# Mutating a nanobody against an anti-anti-sigma factor

The target was an anti-anti-sigma regulatory factor (antagonist of anti-sigma factor) from Legionellaceae.

Target sequence: MSISVKYFDNNILIKISGAFNTVTSLHAQPIFNELTEHIDRNIIIDLSKATRIDTSGIGALVFLFKRLRMAGYALELIGLHGQPLRKLKSLGLNQTMLIHPIV

Starting nanobody, numbered sequentially along the chain: QVQLQESGGGSVQAGGSLKLSCAASGRIEAVLAMGWFRQAPGQDREFVATINYFGSTEYADSVKGRFTISRDNAKNTGYLQMNSLKPEDTAVYYCAALVLLPSRARTIKYYWGQGTQVTVSS

The two are predicted to dock like this:
Amino acid sequence: MSISVKYFDNNILIKISGAFNTVTSLHAQPIFNELTEHIDRNIIIDLSKATRIDTSGIGALVFLFKRLRMAGYALELIGLHGQPLRKLKSLGLNQTMLIHPIV
Amino acid sequence: QVQLQESGGGSVQAGGSLKLSCAASGRIEAVLAMGWFRQAPGQDREFVATINYFGSTEYADSVKGRFTISRDNAKNTGYLQMNSLKPEDTAVYYCAALVLLPSRARTIKYYWGQGTQVTVSS
């Protein structure tokens, strides 16, 4: 699993590759904590190379979404397909978060 | 506002090569993802390849090993190198892009090119 970050003027782009599970959420936690300490941009998460997402990964996304929303910013997900897309849809989160499927 | 322009299509003999380009123009903060799709007469449009902002790629099984997608983030341009072309690759090739517009508002939009013809003769 890898995480890449790119800052733009009004957005932060994050790529998450591989499985987004309990183990990999621990690697993401310091990054997400830092991003939510001083919220001044929207966040876009590219999940095009994410192979699976479990409840820990979902929890991390919901945490980001709520913190951003309270600060007046948005979380958007791009590149969704396969299991991560099906999981988010099954939980109704595709109506809560802004989602841009790959196809 | 944002437009995608494909170029590089044409006719080649089987076994030949072509390189397609897709240039995004207009007010663009970033091209978050870029991809190629193709449609032969009488068939559904099919996925060919995509590349994200960080250079990660996906390919359709039918083109793996023969096609290579790449991009130049500074030029907002994507490329599809097509080698070992077969008659079955004959189609109109469409570029698609997910574009981040320069705005404080939430502004991520899909754009499509008009398509470029690729013809591979036996």

Nothing was measured in a lab: the structures and the effect of every mutation are computer predictions.

## Step 1: Phe54→Leu

Phe54→Leu, in the binder's CDR2, ranked far worse than the starting design, which remained the template. The phenylalanine had rested against the target's Ser4, Val5, Lys6, Leu13 and Lys15, and with leucine the binder could no longer be placed reliably. Lysines have long hydrocarbon stems that can cradle a flat ring. Leucine is also hydrophobic, but it is smaller and branched, so it probably could not cover the same surface.

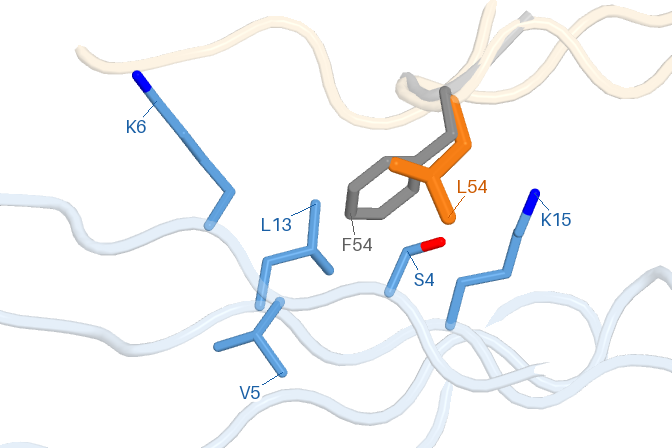
Phe54→Leu laid onto the earlier design's pose beside target Ser4, Val5, Lys6, Leu13 and Lys15, with the old side chain gray, the new one orange and the target's residues blue. Throughout, dashed lines are the polar contacts of just the one model drawn; the text follows the consensus of the predictions, so the two can differ.

## Step 2: Glu29→Trp

Predicted affinity fell sharply with Glu29→Trp in CDR1, and the template was kept. The glutamate had leaned on the target's Phe8 and hydrogen-bonded to the backbone of Asp9, despite lying near that residue's negative charge. Tryptophan removed the like-charge pairing, but the variant had no dependable binding mode. Its large, rigid ring system may have been hard to accommodate beside this target loop.

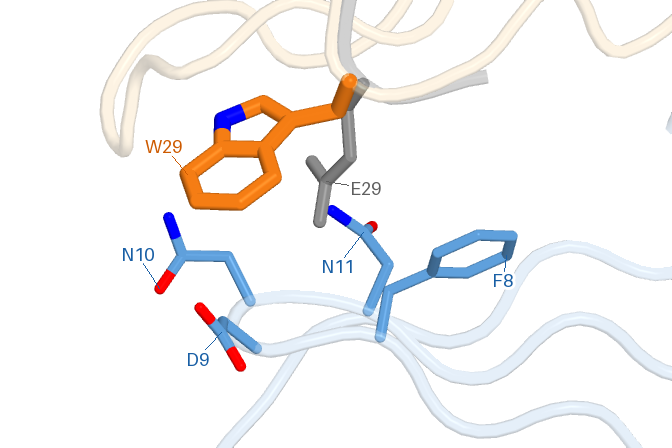
Glu29→Trp with the target's Phe8, Asp9, Asn10 and Asn11.

## Step 3: Ser56→Arg

The CDR2 mutation Ser56→Arg was predicted to destabilize the complex severely and was dropped. Serine had formed a hydrogen bond with the target's Lys15 and sat against Lys49. Arginine brought a long, positive side chain to a spot flanked by two positive residues. No credible docked structure emerged, and charge repulsion, perhaps with crowding, was the likely cause.

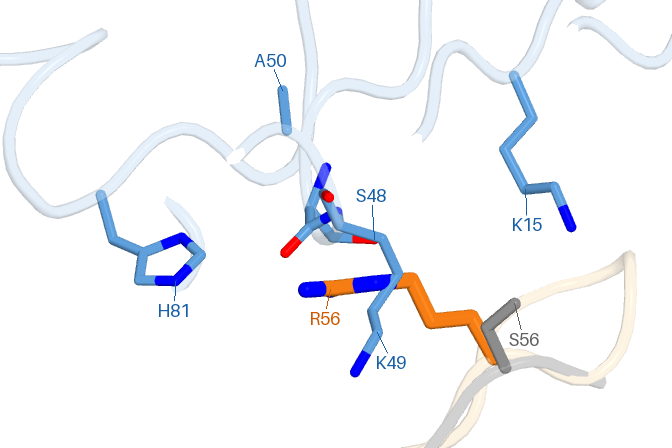
Ser56→Arg laid onto the earlier design's pose, with the target's Lys15, Ser48, Lys49, Ala50 and His81.

## Step 4: Arg104→Tyr

Arg104→Tyr in CDR3 left the ranking essentially unchanged, so the template stood. The arginine had only grazed the target's Asn10, Asn42 and Tyr73, and the tyrosine found no lasting partner. Elsewhere, binder Tyr110 gained contact with target His100, while binder Arg106 lost touch with target Leu98. The side chain at 104 seemed too peripheral for the swap to matter.

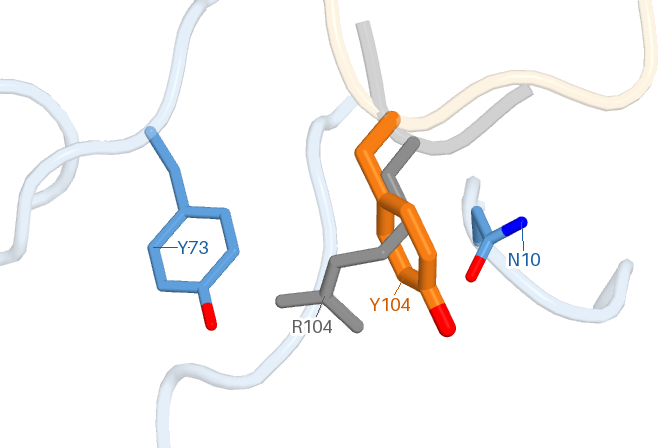
Arg104→Tyr with the target's Asn10 and Tyr73.

## Step 5: Phe54→Glu and Glu58→Gln

Together, Phe54→Glu and Glu58→Gln underperformed badly in silico, and neither was retained. The template had used Phe54 to cover the patch around the target's Lys6, Leu13 and Lys15, and Glu58 to form a salt bridge with Lys49. The variant's position on the target was uncertain.

Glutamate might look like a good partner for those lysines, but it offers little hydrophobic surface to Leu13. Given step 1, losing the ring was a plausible cause, although the removal of the charge at 58 could not be judged separately.

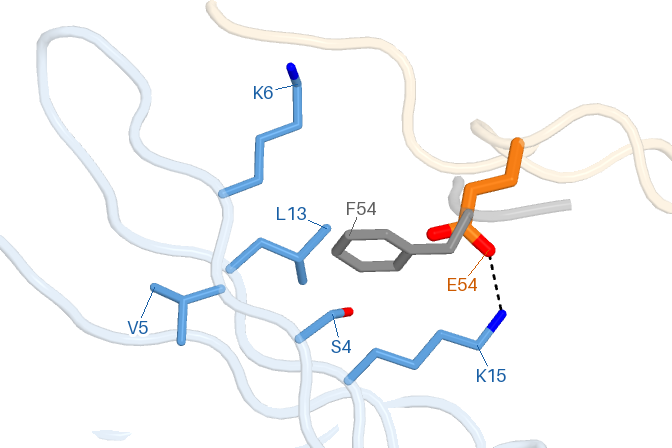
Phe54→Glu with the target's Ser4, Val5, Lys6, Leu13 and Lys15.

## Step 6: Glu29→Leu and Tyr110→Thr

The predicted effect of Glu29→Leu in CDR1 with Tyr110→Thr in CDR3 was neutral, and the template stayed. Leu29 gave up the contacts with the target's Phe8 and Asp9 and only brushed Asn10. Tyr110 had lain against target Pro101 and hydrogen-bonded to its backbone, whereas threonine hardly reached it. Binder Leu32 also lost target Leu13, and binder Arg106 lost target Leu98.

The contacts did not explain why so many losses cost so little, though relief of the repulsion from Asp9 may have compensated. The result did suggest that tryptophan's problem in step 2 went beyond the loss of glutamate's contacts.

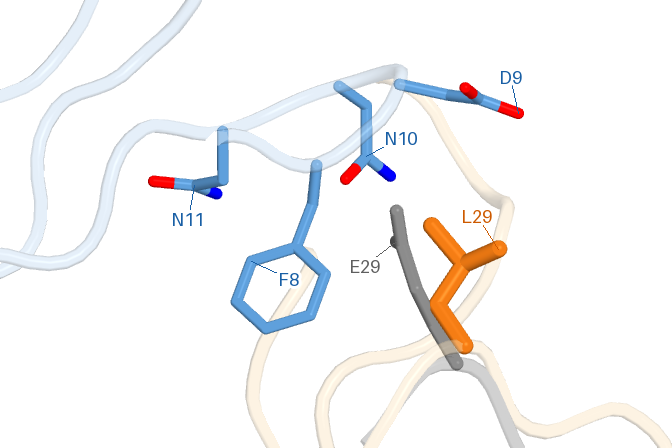
Glu29→Leu with the target's Phe8, Asp9, Asn10 and Asn11.

## Step 7: Thr50→Met and Arg106→Trp

Pairing Thr50→Met in CDR2 with Arg106→Trp in CDR3 sent predicted affinity steeply down, and both were discarded. Thr50 had been at the edge of contact with the target's Ile102, and Arg106 had rested on target Leu98. The double mutant did not settle into a trustworthy complex. Both replacements were bulkier, so crowding was possible at either site, but neither could be singled out.

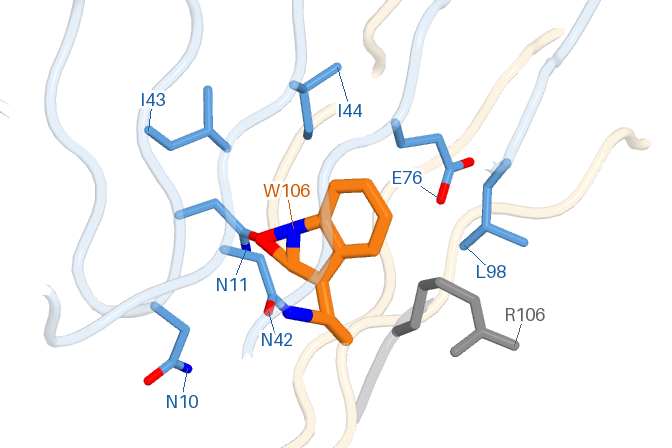
Arg106→Trp with the target's Asn10, Asn11, Asn42, Ile43, Ile44, Glu76 and Leu98.

## Step 8: Ala33→Ile

Ala33→Ile in CDR1 ranked better and became the new template. Alanine had made no consistent contact, while isoleucine reached the target's Ile78, which the binder's Leu32 and Leu98 already touched. The larger side chain probably filled spare room and extended an existing hydrophobic cluster. A hydrogen bond also appeared between the backbone of binder Arg104 and target Asn42.

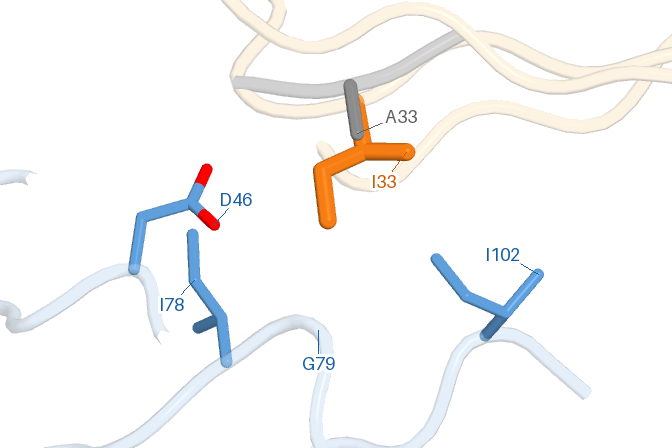
Ala33→Ile with the target's Asp46, Ile78, Gly79 and Ile102.

## Step 9: Glu58→Asn and Thr107→Ser

Glu58→Asn in CDR2 with Thr107→Ser in CDR3 outperformed the template in silico, and both were carried forward. Position 58 traded its salt bridge with the target's Lys49 for a hydrogen bond to the backbone of Ser48 and a contact with Ile102. Thr107 had had no regular partner, and serine came only just within reach of target Asn11. Two hydrogen bonds disappeared, from binder Glu29 to target Asp9 and from binder Arg104 to target Asn42.

An exposed salt bridge competes with water and often adds little, so a short, neutral amide may have fitted better. Asn58 made the more visible change, but the credit belonged to the pair.

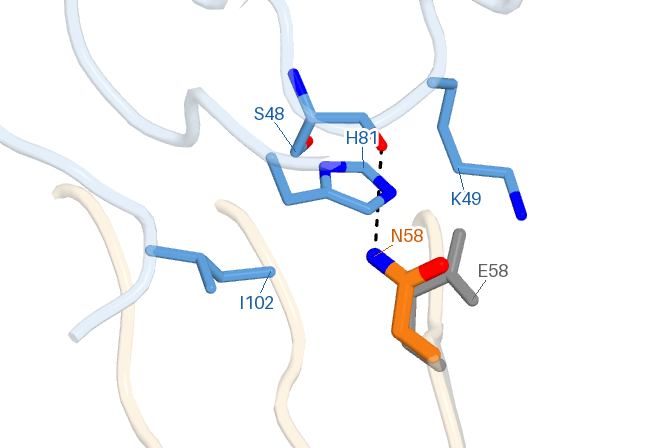
Glu58→Asn with the target's Ser48, Lys49, His81 and Ile102.

## Step 10: Leu100→Trp

With Leu100→Trp in CDR3, the design ranked far below the template and was set aside. Leucine had nestled among the target's Phe8, Asn11 and Ile44, and the tryptophan variant yielded no convincing arrangement of the two proteins. Unlike the alanine in step 8, this residue was already in close contact, so there was probably little space left to fill.

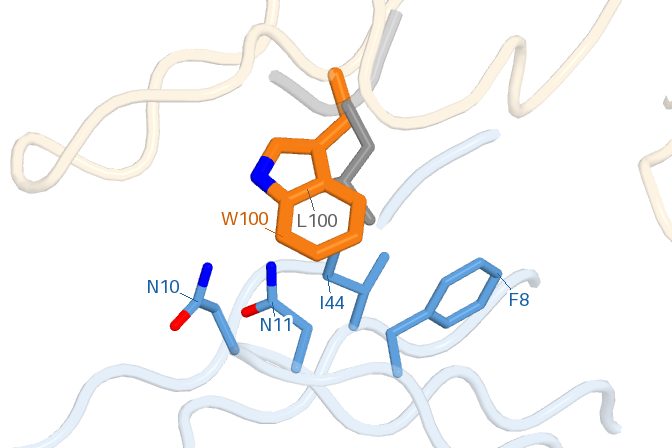
Leu100→Trp with the target's Phe8, Asn10, Asn11 and Ile44.

## Step 11: Leu100→Phe and Ser103→Asn

Two CDR3 mutations, Leu100→Phe and Ser103→Asn, had a strongly negative predicted effect, leaving the template in place. Phenylalanine touched the same target residues as leucine: Phe8, Asn11 and Ile44. Ser103 had made a backbone hydrogen bond to target Asn10, but asparagine held no stable contact, and binder Thr50 lost its contact with target Ile102.

Keeping the same neighbors does not guarantee the same fit. A ring at 100 may have nudged the loop out of place, in keeping with step 10, though Asn103 could also have been responsible.

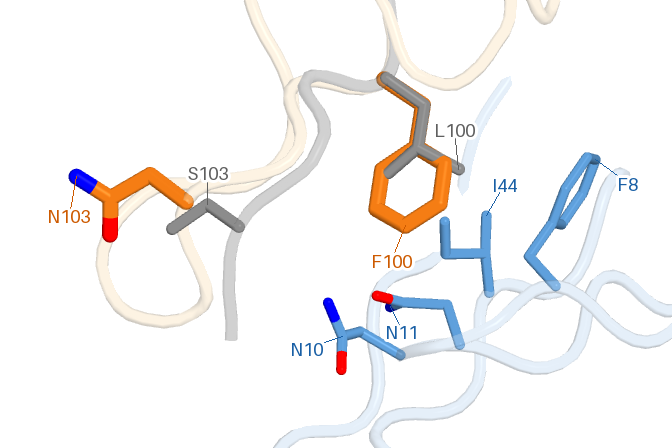
Leu100→Phe and Ser103→Asn with the target's Phe8, Asn10, Asn11 and Ile44.

## Step 12: Arg106→Lys

Predicted affinity held about level with Arg106→Lys, which was not adopted. In this template, arginine formed a salt bridge with the target's Glu76 and lay against its Leu98. Lysine kept the charge but maintained neither contact, while binder Glu29 regained its hydrogen bond to the backbone of target Asp9. The arginine's contacts were apparently worth little, or were easily offset.

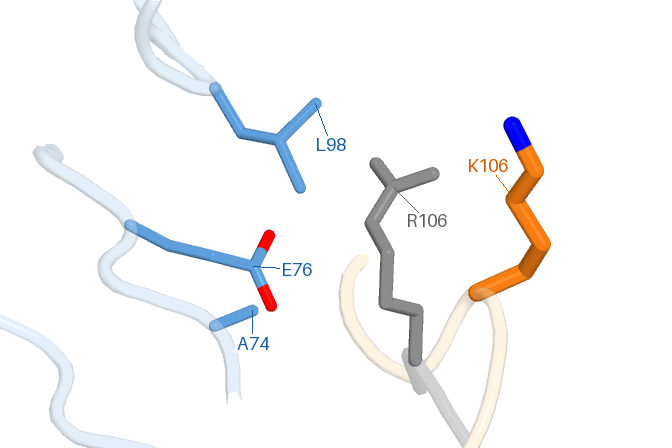
Arg106→Lys with the target's Ala74, Glu76 and Leu98.

## Step 13: Ser56→Asp

Ser56→Asp was predicted to stabilize the complex, and this variant took over as the template. Serine's only steady contact by then was with the target's Lys49. Aspartate preserved it and added a salt bridge to Lys15. Arginine at the same position had ranked far worse in step 3, so both results pointed to a preference for a short, negative side chain between these lysines.

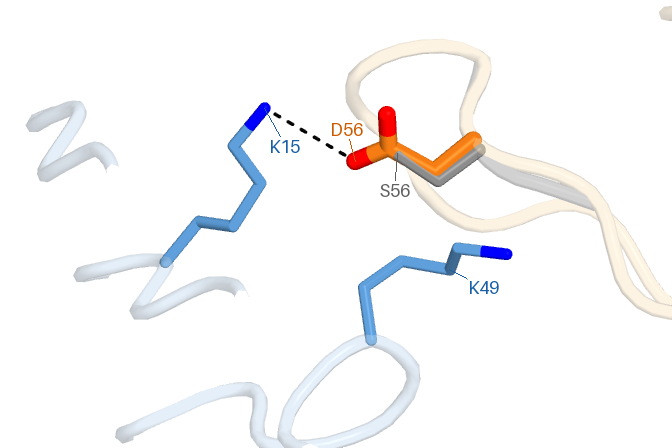
Ser56→Asp with the target's Lys15 and Lys49.

## Step 14: Glu29→Ser and Asn52→Ser

The combination of Glu29→Ser in CDR1 and Asn52→Ser in CDR2 ranked worse and was not kept. Ser29 escaped the like charge of the target's Asp9 but only skimmed Phe8. Asn52 had hydrogen-bonded to target Asp46 and Ser48, both of which the shorter serine scarcely reached. Binder Arg104 recovered its backbone hydrogen bond to target Asn42, while binder Arg106 lost target Leu98.

Since Glu29 had been replaced without net cost in step 6, the lost hydrogen bonds at 52 were the likelier explanation, though neither serine was tested alone.

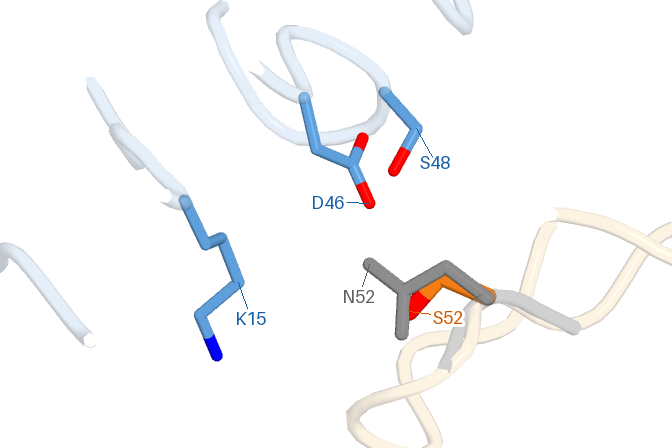
Asn52→Ser with the target's Lys15, Asp46 and Ser48.

## Step 15: Leu98→Pro

Leu98→Pro in CDR3 performed on a par with the template in silico and was left out. The leucine had touched the target's Ile78 and His100, whereas proline made no persistent contact. Binder Asn52 also fitted less closely against target Asp46. The contacts alone did not account for this tolerance, although the binder's Leu32, Ile33 and Ile108 may have covered that surface well enough.

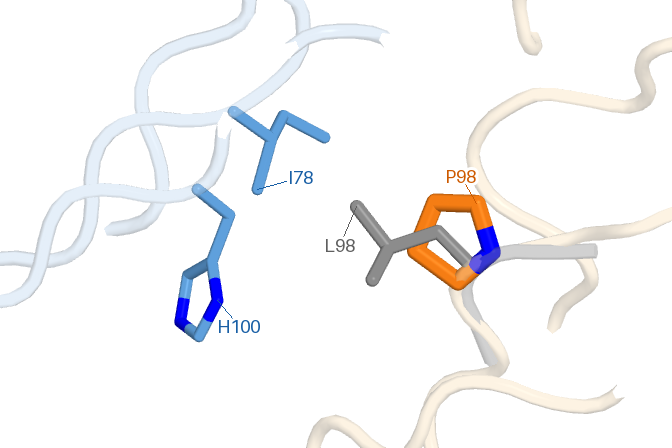
Leu98→Pro with the target's Ile78 and His100.

## Step 16: Ile108→Phe

Predicted affinity fell with Ile108→Phe in CDR3, so isoleucine stayed. Both side chains contacted the target's Ile44, Glu76 and His100, but with phenylalanine the binder's Leu98 lost its contact with target His100. The wider ring may have disturbed nearby packing without reaching any new partner.

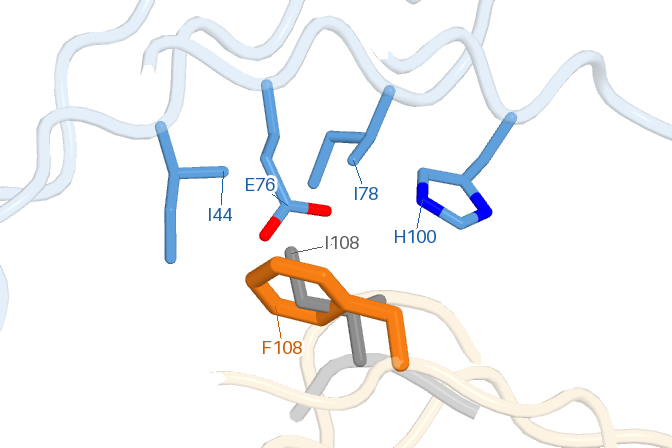
Ile108→Phe with the target's Ile44, Glu76, Ile78 and His100.

## The final design

The best design was the template from step 13, carrying Ala33→Ile, Ser56→Asp, Glu58→Asn and Thr107→Ser. It ranked far better than the start, and its interface was predicted with confidence.

Final sequence: QVQLQESGGGSVQAGGSLKLSCAASGRIEAVLIMGWFRQAPGQDREFVATINYFGDTNYADSVKGRFTISRDNAKNTGYLQMNSLKPEDTAVYYCAALVLLPSRARSIKYYWGQGTQVTVSS

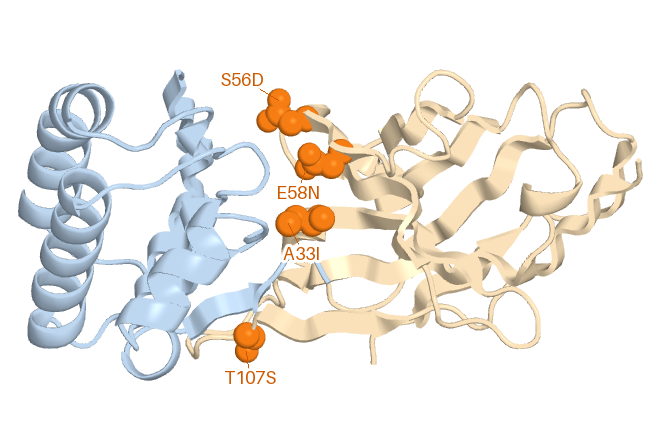
The whole final complex, with the target pale blue, the binder pale orange and the side chains that differ from the start shown as orange spheres.

## What the target wants from a binder

The predictions favored hydrophobic side chains of the right size across the target's strands. The binder's Phe54 covered the patch around target Lys6, Leu13 and Lys15, with binder Tyr53 alongside. Binder Leu32 and Ile33 met target Ile78, while binder Leu100 and Ile108 met target Ile44. Growing a small residue into apparently free space helped at 33, but designs with aromatic rings at 100 or 108 ranked lower.

Around the target's Lys15, Asp46, Ser48 and Lys49, the predictions favored short polar residues on the binder: aspartate at 56, asparagine at 52 and, as part of a pair with Ser107, asparagine at 58. The salt bridge from 58 to Lys49 was dispensable.

Binder positions 98, 104, 106 and 110 each tolerated a substitution that shed contacts, as did position 29 with leucine. The clearest things to avoid, by these predictions, were removing the ring at 54, placing arginine between the target's lysines at 56, and introducing tryptophan at 29 or 100.